A binder for this site on the bacterial sarcosine oxidase gamma subunit must fit a chemically mixed surface of strands and loops. Nonpolar side chains lie close to charges and exposed backbone, so covering the former risks stripping water from groups that need a polar partner. All structures and binding effects here come from computational predictions of the complex, not from measurement.

Target sequence: MRASTIRKGSACVAETAANDIPVVSLTPCAPRGRINLRGDAGDPAFNEGVASVIGVGPPSQANTATSGSGGVILWLGPDEWLIEVAAAAESELAASLESTLSDLHAAVVVVGDAHITLALSGPKAVEVLAKGMTLDLDPDHFPAGCCARSLLAKAPVLLHRPSVDFLYEVTVTRSFADYISHWLRDAAVEYL

Starting minibinder, 64 residues: SDEEAERLIELLEDAPESERTKYAEAAAKVMSKESKRELKEEMESEGVDMSVYAPLYEALRFVN

Predicted structure:
């Protein structure tokens, strides 16, 4: 399928600029497979092993993500990553990682049911986040492709800015899902 | 098929926000892997309106 069938949003948004500009959208994401990965990013066998299973190696730079055919790998710390995959592929990919990495100093833990993600999009999304985050969201300090653990209001979150503009993904443990959903909707109310 | 996906994306574009996820998931399910990858990459390069297309972008990455 060709991307030419997709409406360019900037042109459509510009034509509706009078009264009803859709400046923010907040949408719960469908469940994803999620795998916590620990290991040694300096070990070529670890990086190659992960790449052979996920289609990409884990990011080595702090607060970045890598994306490949099998999923997205988000940096959580010097020896820790979150892998996001299709929900249906979670068990198979986790088993493949365990087998591939079995001789290395690594750990693989499935965590998919413990978290939810909300998608916050639109040109005012960063202003909504800024109401509850001390994280510097300036594009020069949080460019596309970056991720960070932080607080959003009172909830620990993982914030990810995928490789597109005006989209932020907020991941929280399920115990905070209702809290953060209501907080984000309230913080966004002037833009909805 | 890709034709089915194009129709579903047209429905997504005209749908209220609360309905967009279901059309996005349905579109991704009828697309080939190659078509999903190509559309995802185009969305990343073209700057599409994510207030409309975020559910489609998610489905292209995470729906088989």
């Amino acid at each position: 399928m060709r991307a030419s069938t997709i409406r360019k949003g900037s042109a459509c948004v510009a034509e509706t600029a009078a009264n009803d500009i859709p400046v923010v959208s907040l949408t719960p994401c469908a469940p994803r497979g999620r795998i916590n990965l620990r290991g040694d990013a300096g070990d070529p066998a670890f990086n190659e092993g992960v790449a052979s299973v996920i289609g990409v190696g884990p990011p080595s730079q702090a607060n970045t993500a890598t994306s490949g055919s099998g999923g997205v790998i988000l940096w959580l710390g010097p020896d820790e990553w979150l892998i996001e995959v299709a929900a249906a592929a979670e068990s198979e990919l986790a088993a493949s990682l365990e087998s591939t990495l079995s001789d290395l100093h690594a750990a693989v833990v499935v965590v998919g049911d413990a978290h939810i993600t909300l998608a916050l999009s639109g040109p005012k999304a960063v202003e909504v986040l800024a109401k509850g985050m001390t994280l510097d969201l300036d594009p020069d300090h949080f460019p596309a492709g970056c991720c960070a653990r932080s607080l959003l209001a009172k909830a620990p979150v993982l914030l990810h800015r995928p490789s597109v503009d005006f989209l932020y993904e907020v991941t929280v443990t399920r115990s905070f899902a209702d809290y953060i959903s209501h907080w984000l909707r309230d913080a966004a109310v002037e833009y909805l | 098929s890709d034709e089915e996906a194009e129709r579903l994306i047209e429905l997504l574009e005209d749908a209220p926000e609360s309905e967009r996820t279901k059309y996005a998931e349905a579109a991704a399910k009828v697309m080939s892997k190659e078509s999903k990858r190509e559309l995802k990459e185009e969305m990343e390069s073209e700057g599409v309106d994510m207030s409309v297309y975020a559910p489609l972008y998610e489905a292209l990455r995470f729906v088989n």

Each trial mutates the incumbent, the best binder so far, and is compared with it. Mutated positions always belong to the binder.

## Trial 1: positions 51 and 57

Changing S to Q at position 51 and Y to R at position 57 has a strongly unfavorable predicted effect on binding. In helix 4, S51 only grazes the target, while Y57 rests on target P162, V164 and L167. A charge may suit that nonpolar patch poorly, but the variant has no reliable pose, and either mutation could be responsible.

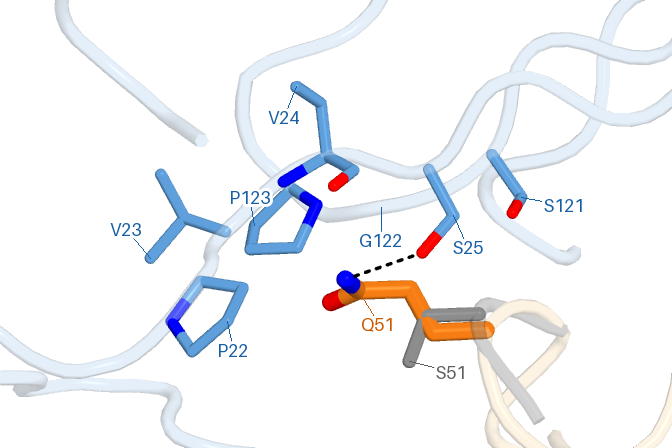
Position 51, S to Q, near target P22, S25 and S121, with old side chains gray, new ones orange and target residues blue. Each close-up shows one of several predicted models, with close polar atoms joined by dashes; the text counts only contacts that most of the models share.

## Trial 2: position 17

With E to T at position 17, the binder is predicted to stick about as well as the incumbent, which stays. E17, in helix 2, hydrogen-bonds to target S25 and the L26 backbone; the shorter threonine merely brushes S25. Those bonds seem dispensable.

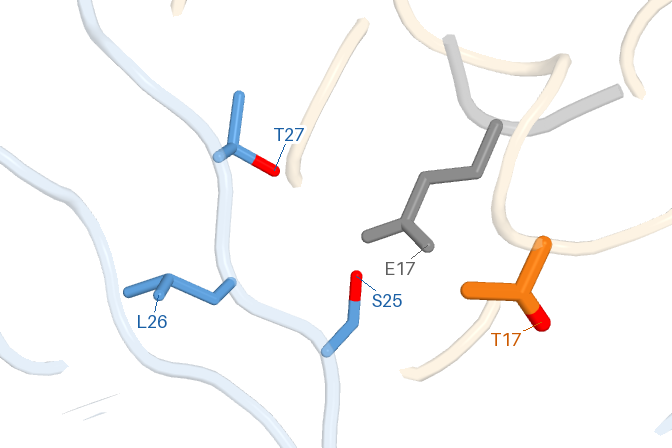
Position 17, E to T, near target S25, L26 and T27.

## Trial 3: positions 17 and 51

Together, E to D at position 17 and S to V at position 51 enhance predicted affinity, and both carry forward. D17 keeps the hydrogen bond to target S25, while V51 settles against target P22, V23 and V24. Elsewhere, binder E13 loses its hold on target R7. The new nonpolar packing plausibly explains the gain, though valine is not tested alone.

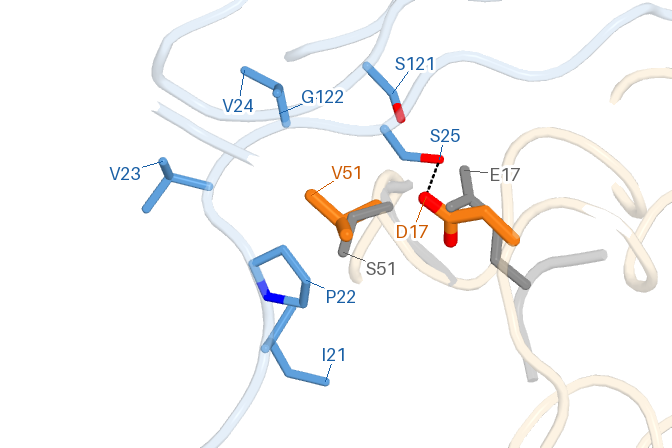
Positions 51, S to V, and 17, E to D, near target P22 through S25.

## Trial 4: positions 46 and 61

The computed effect of E to Q at position 46 with R to S at position 61 is very unfavorable. E46, in helix 3, hardly reaches the target. R61, in helix 4, forms a salt bridge with target E169, despite lying near positively charged target R32. Losing that bridge may matter, but no dependable pose emerges.

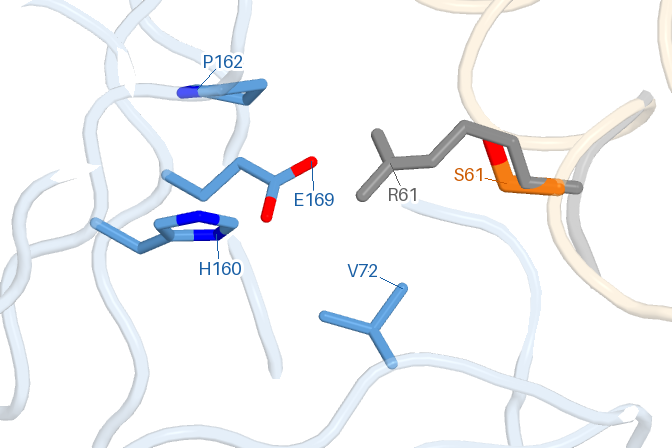
Position 61, R to S, overlaid on the earlier pose near target H160 and E169.

## Trial 5: position 57

The binder bearing Y to H at position 57 is expected to stick far worse than the incumbent. Tyrosine lies against target V164 and L167, whereas the smaller, more polar histidine scarcely reaches them. This single mutation suggests that covering the patch is important.

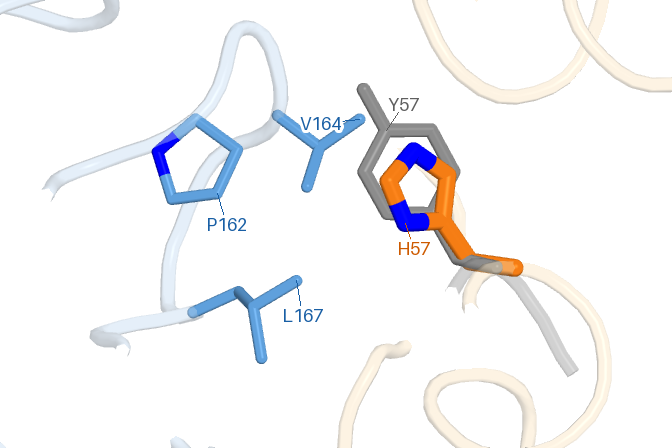
Position 57, Y to H, near target P162, V164 and L167.

## Trial 6: positions 42 and 52

Combining E to P at position 42 with V to I at position 52 sharply reduces predicted affinity. E42 packs against target A3 and hydrogen-bonds to its backbone; proline makes no lasting contact and may distort helix 3. Neither residue at 52 steadily touches the target, though an indirect effect remains possible.

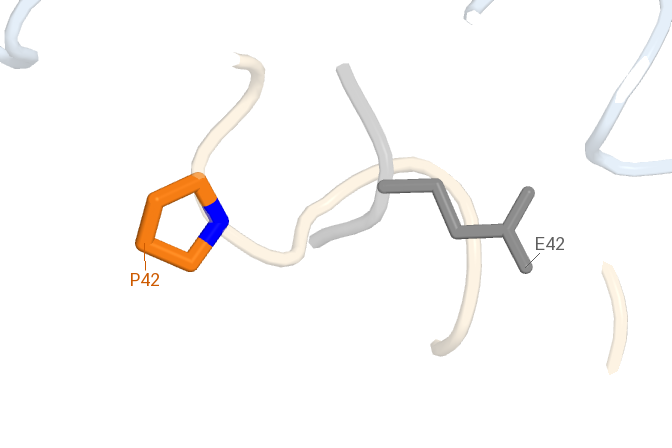
Position 42, E to P, with the old binder overlaid on the new pose and no target residue close enough to draw.

## Trial 7: position 58

For E to D at position 58, the modelled effect on binding is favorable, and the mutation is kept. Both acids, in helix 4, touch target C29 and form a salt bridge with target R32. Aspartate adds a hydrogen bond to the target's A30 backbone and stops packing against target E169, although that like charge remains nearby. The shorter chain appears to place the charge better.

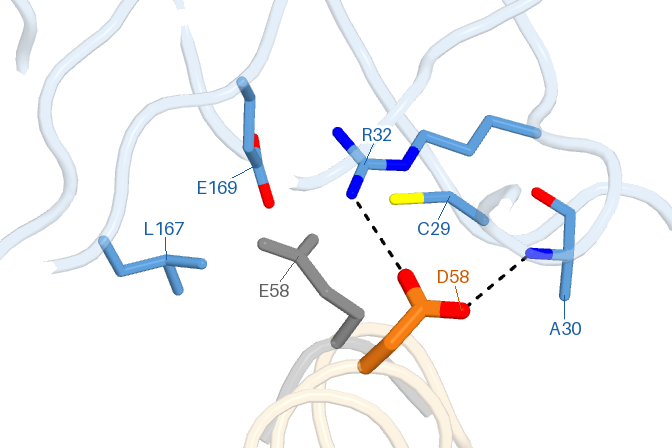
Position 58, E to D, near target C29, A30, R32 and E169.

## Trial 8: positions 50, 54 and 57

With M to G at position 50, A to M at position 54 and Y to I at position 57, the binder is predicted to stick much worse. M50 and Y57 both cover target V164 and L167, and A54 skims L167. Shrinking the outer pair may uncover this patch, while the middle residue may crowd it; the pose is too uncertain to tell.

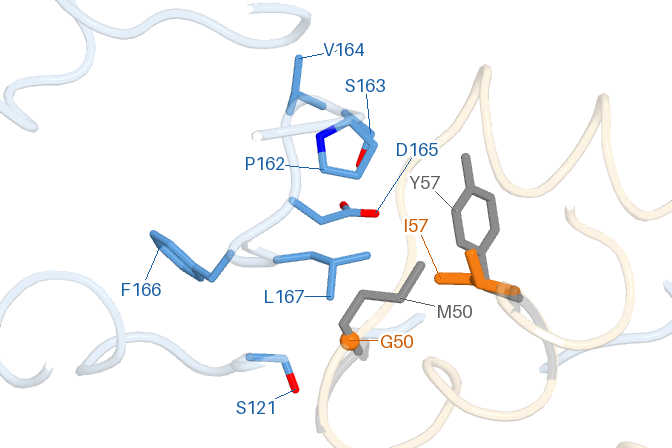
Positions 50, M to G, and 57, Y to I, near target V164 and L167.

## Trial 9: position 48

The V to A mutation at position 48 is roughly neutral for predicted affinity, so the incumbent stays. This loop valine rests on target I6, while alanine only grazes target G9. The packing apparently contributes little.

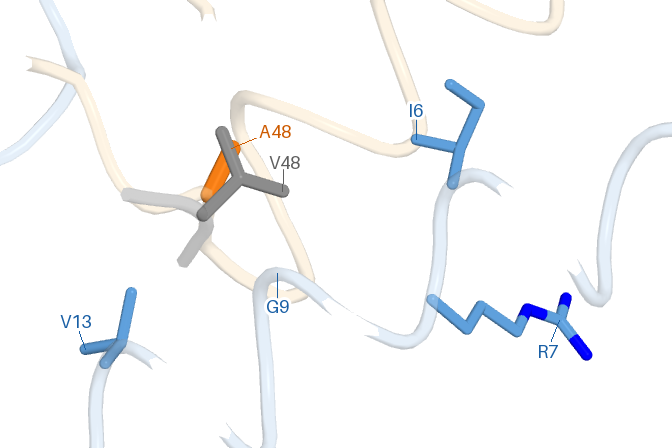
Position 48, V to A, near target I6, R7 and G9.

## Trial 10: positions 49, 53 and 57

Changing D to A at position 49, Y to V at position 53 and Y to F at position 57 has a highly unfavorable computed effect. Loop residue 49 loses only a glancing contact, and F57 still covers target V164 and L167. V53, however, touches target V164, giving up tyrosine's packing on target I6 and R7 and its hydrogen bond to the R7 backbone. Binder M50 also leaves V164 and L167. Position 53 is the likeliest cause, but is not isolated.

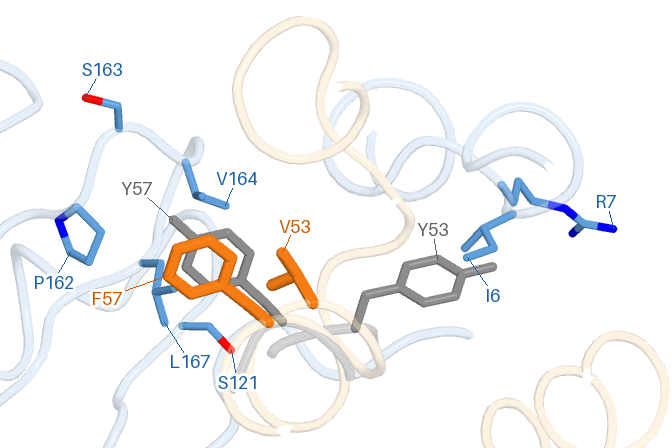
Positions 57, Y to F, and 53, Y to V, near target I6, R7, V164 and L167.

## Trial 11: positions 9 and 42

The binder bearing I to E at position 9 and E to L at position 42 is expected to stick far less well. Position 9, in helix 1, goes from brushing target T5 and I6 to packing against T5. Position 42 trades packing on target A3 for a faint touch on I6, and binder E6 leaves target M1. These modest shifts do not readily explain the drop.

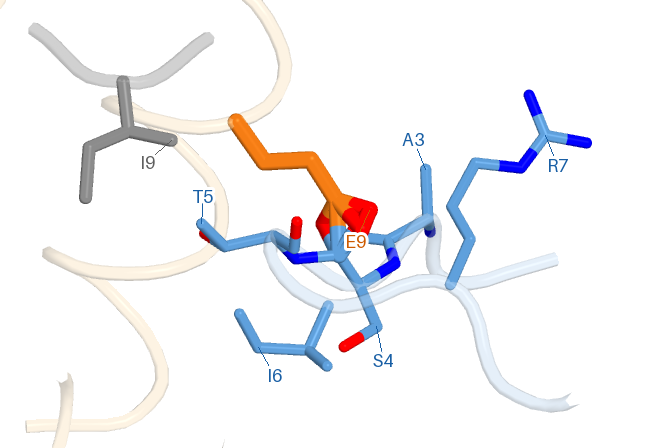
Position 9, I to E, near target T5 and I6, with the old binder overlaid on the new pose.

## Trial 12: position 62

The F to E mutation at position 62 greatly reduces predicted affinity. The ring, in the loop after helix 4, nestles among target R32, V72, E84, V85 and A86; the variant cannot be placed with confidence. Glutamate probably fails to replace that broad nonpolar contact and may also repel E84.

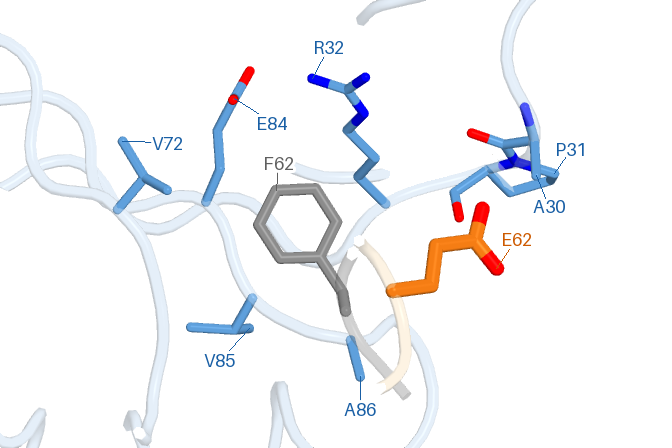
Position 62, F to E, overlaid on the earlier pose near target R32, V72 and E84.

## Trial 13: positions 42 and 62

The modelled effect of E to R at position 42 with F to L at position 62 is strongly unfavorable, with no trustworthy pose. The first reverses a charge beside target A3; the second removes the ring lying between target R32 and V85. Leucine may lack the necessary flat face, though arginine could share the blame.

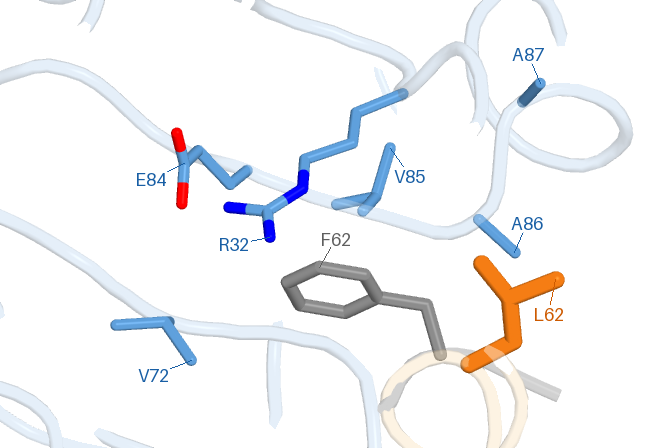
Position 62, F to L, overlaid on the earlier pose near target R32, E84 and V85.

## Trial 14: positions 9, 57 and 61

With I to Y at position 9, Y to W at position 57 and R to W at position 61, the binder is predicted to stick much worse. I9 only skims the target, but Y57 covers target V164 and L167, and R61 pairs with target E169. Crowding or the lost salt bridge could be responsible; no convincing pose is available to distinguish them.

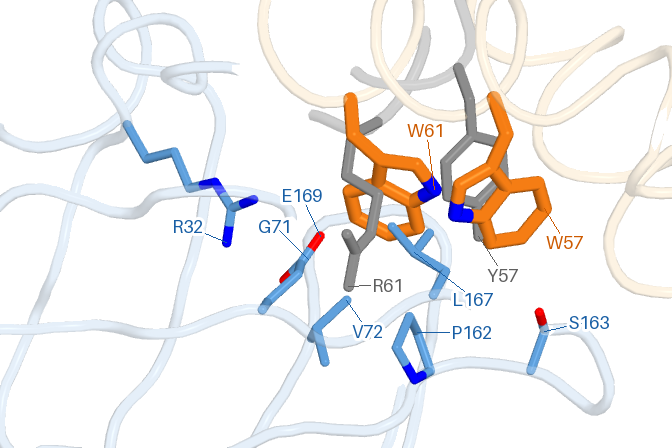
Positions 61, R to W, and 57, Y to W, near target R32, L167 and E169.

## Trial 15: positions 13, 17 and 48

Together, E to A at position 13, D to P at position 17 and V to A at position 48 enhance predicted affinity, and all carry forward. Position 13, in helix 1, whose salt bridge to target R7 has returned in the incumbent, exchanges it for a hydrogen bond from its own backbone. P17 lets go of target S25, and A48 lightly borders target I6 through G9. Binder D49 now packs against R7 and bonds to it backbone to backbone. Smaller side chains may let this target loop settle closer, although A48 alone was neutral earlier.

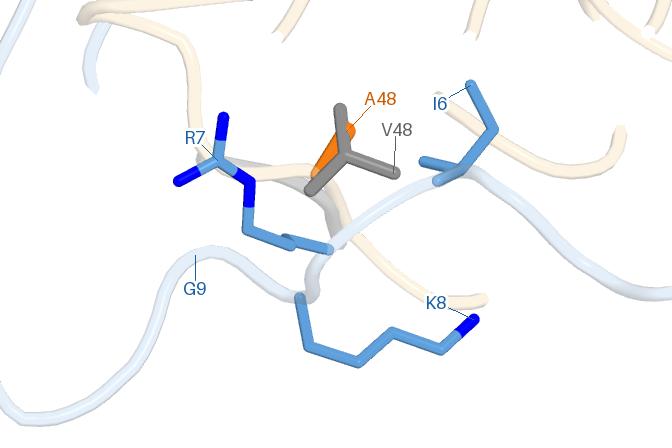
Position 48, V to A, near target I6 through G9.

## Trial 16: positions 48 and 50

Changing A to F at position 48 and M to L at position 50 has a very unfavorable predicted effect. A48 borders the target's R7 loop, while M50 lies on target V164 and F166 and hydrogen-bonds through its backbone to target S121. A ring may crowd the loop, or branched leucine may fit less well than flexible methionine, but the pose is unresolved.

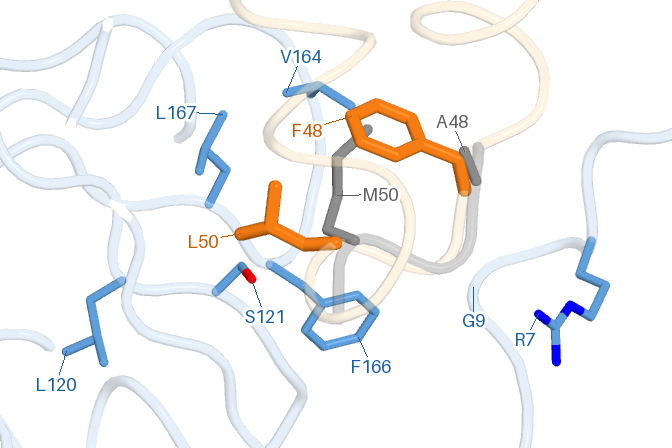
Positions 50, M to L, and 48, A to F, overlaid on the earlier pose near target R7, V164 and F166.

## Trial 17: positions 54 and 62

The binder bearing A to E at position 54 and F to I at position 62 is expected to stick far worse, and has no reliable pose. A54 sits close to target S121 and L167, where a charge could be costly to bury. Isoleucine may also fail to reproduce the ring's packing on target R32, G71 and E84 through A86.

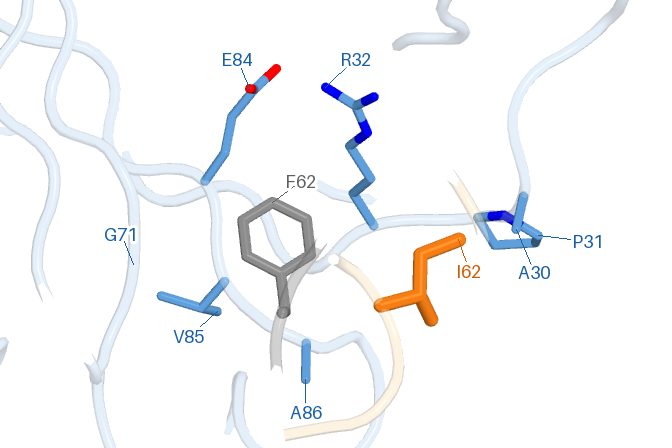
Position 62, F to I, overlaid on the earlier pose near target R32, G71 and E84.

## What this target wants

The best design comes from trial 15 and carries A13, P17, A48, V51 and D58. It has a confidently modelled interface and is predicted to bind far better than the start.

Final sequence: SDEEAERLIELLADAPPSERTKYAEAAAKVMSKESKRELKEEMESEGADMVVYAPLYDALRFVN

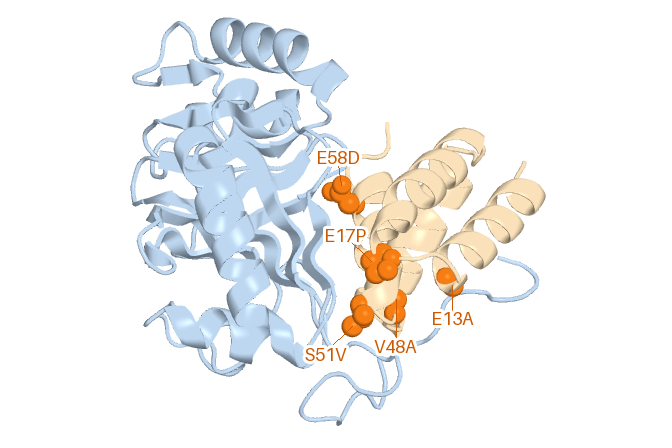
The final complex, with the target pale blue, the binder pale orange and side chains that differ from the start as orange spheres.

The predictions favor an interface carried by binder helix 4 and its flanking loops. Single mutations support Y57 over target V164 and L167, F62 beside target R32 and V85, and a short acid at 58 that meets R32 and the target's A30 backbone.

Combined mutations suggest, less firmly, nonpolar V51 against target P22 through V24, flexible M50 on target V164 and F166, aromatic Y53 along target I6 and R7, and positive R61 opposite target E169. They also favor small residues at binder positions 13 and 48, with backbone hydrogen bonds holding target R7. Position 17 appears to need no contact.

The predictions argue against putting small polar or charged side chains in place of the rings at 57 and 62. More tentatively, they discourage aliphatic replacements for those rings, bulk at 48 or 54, proline at 42 and loss of the positive charge at 61.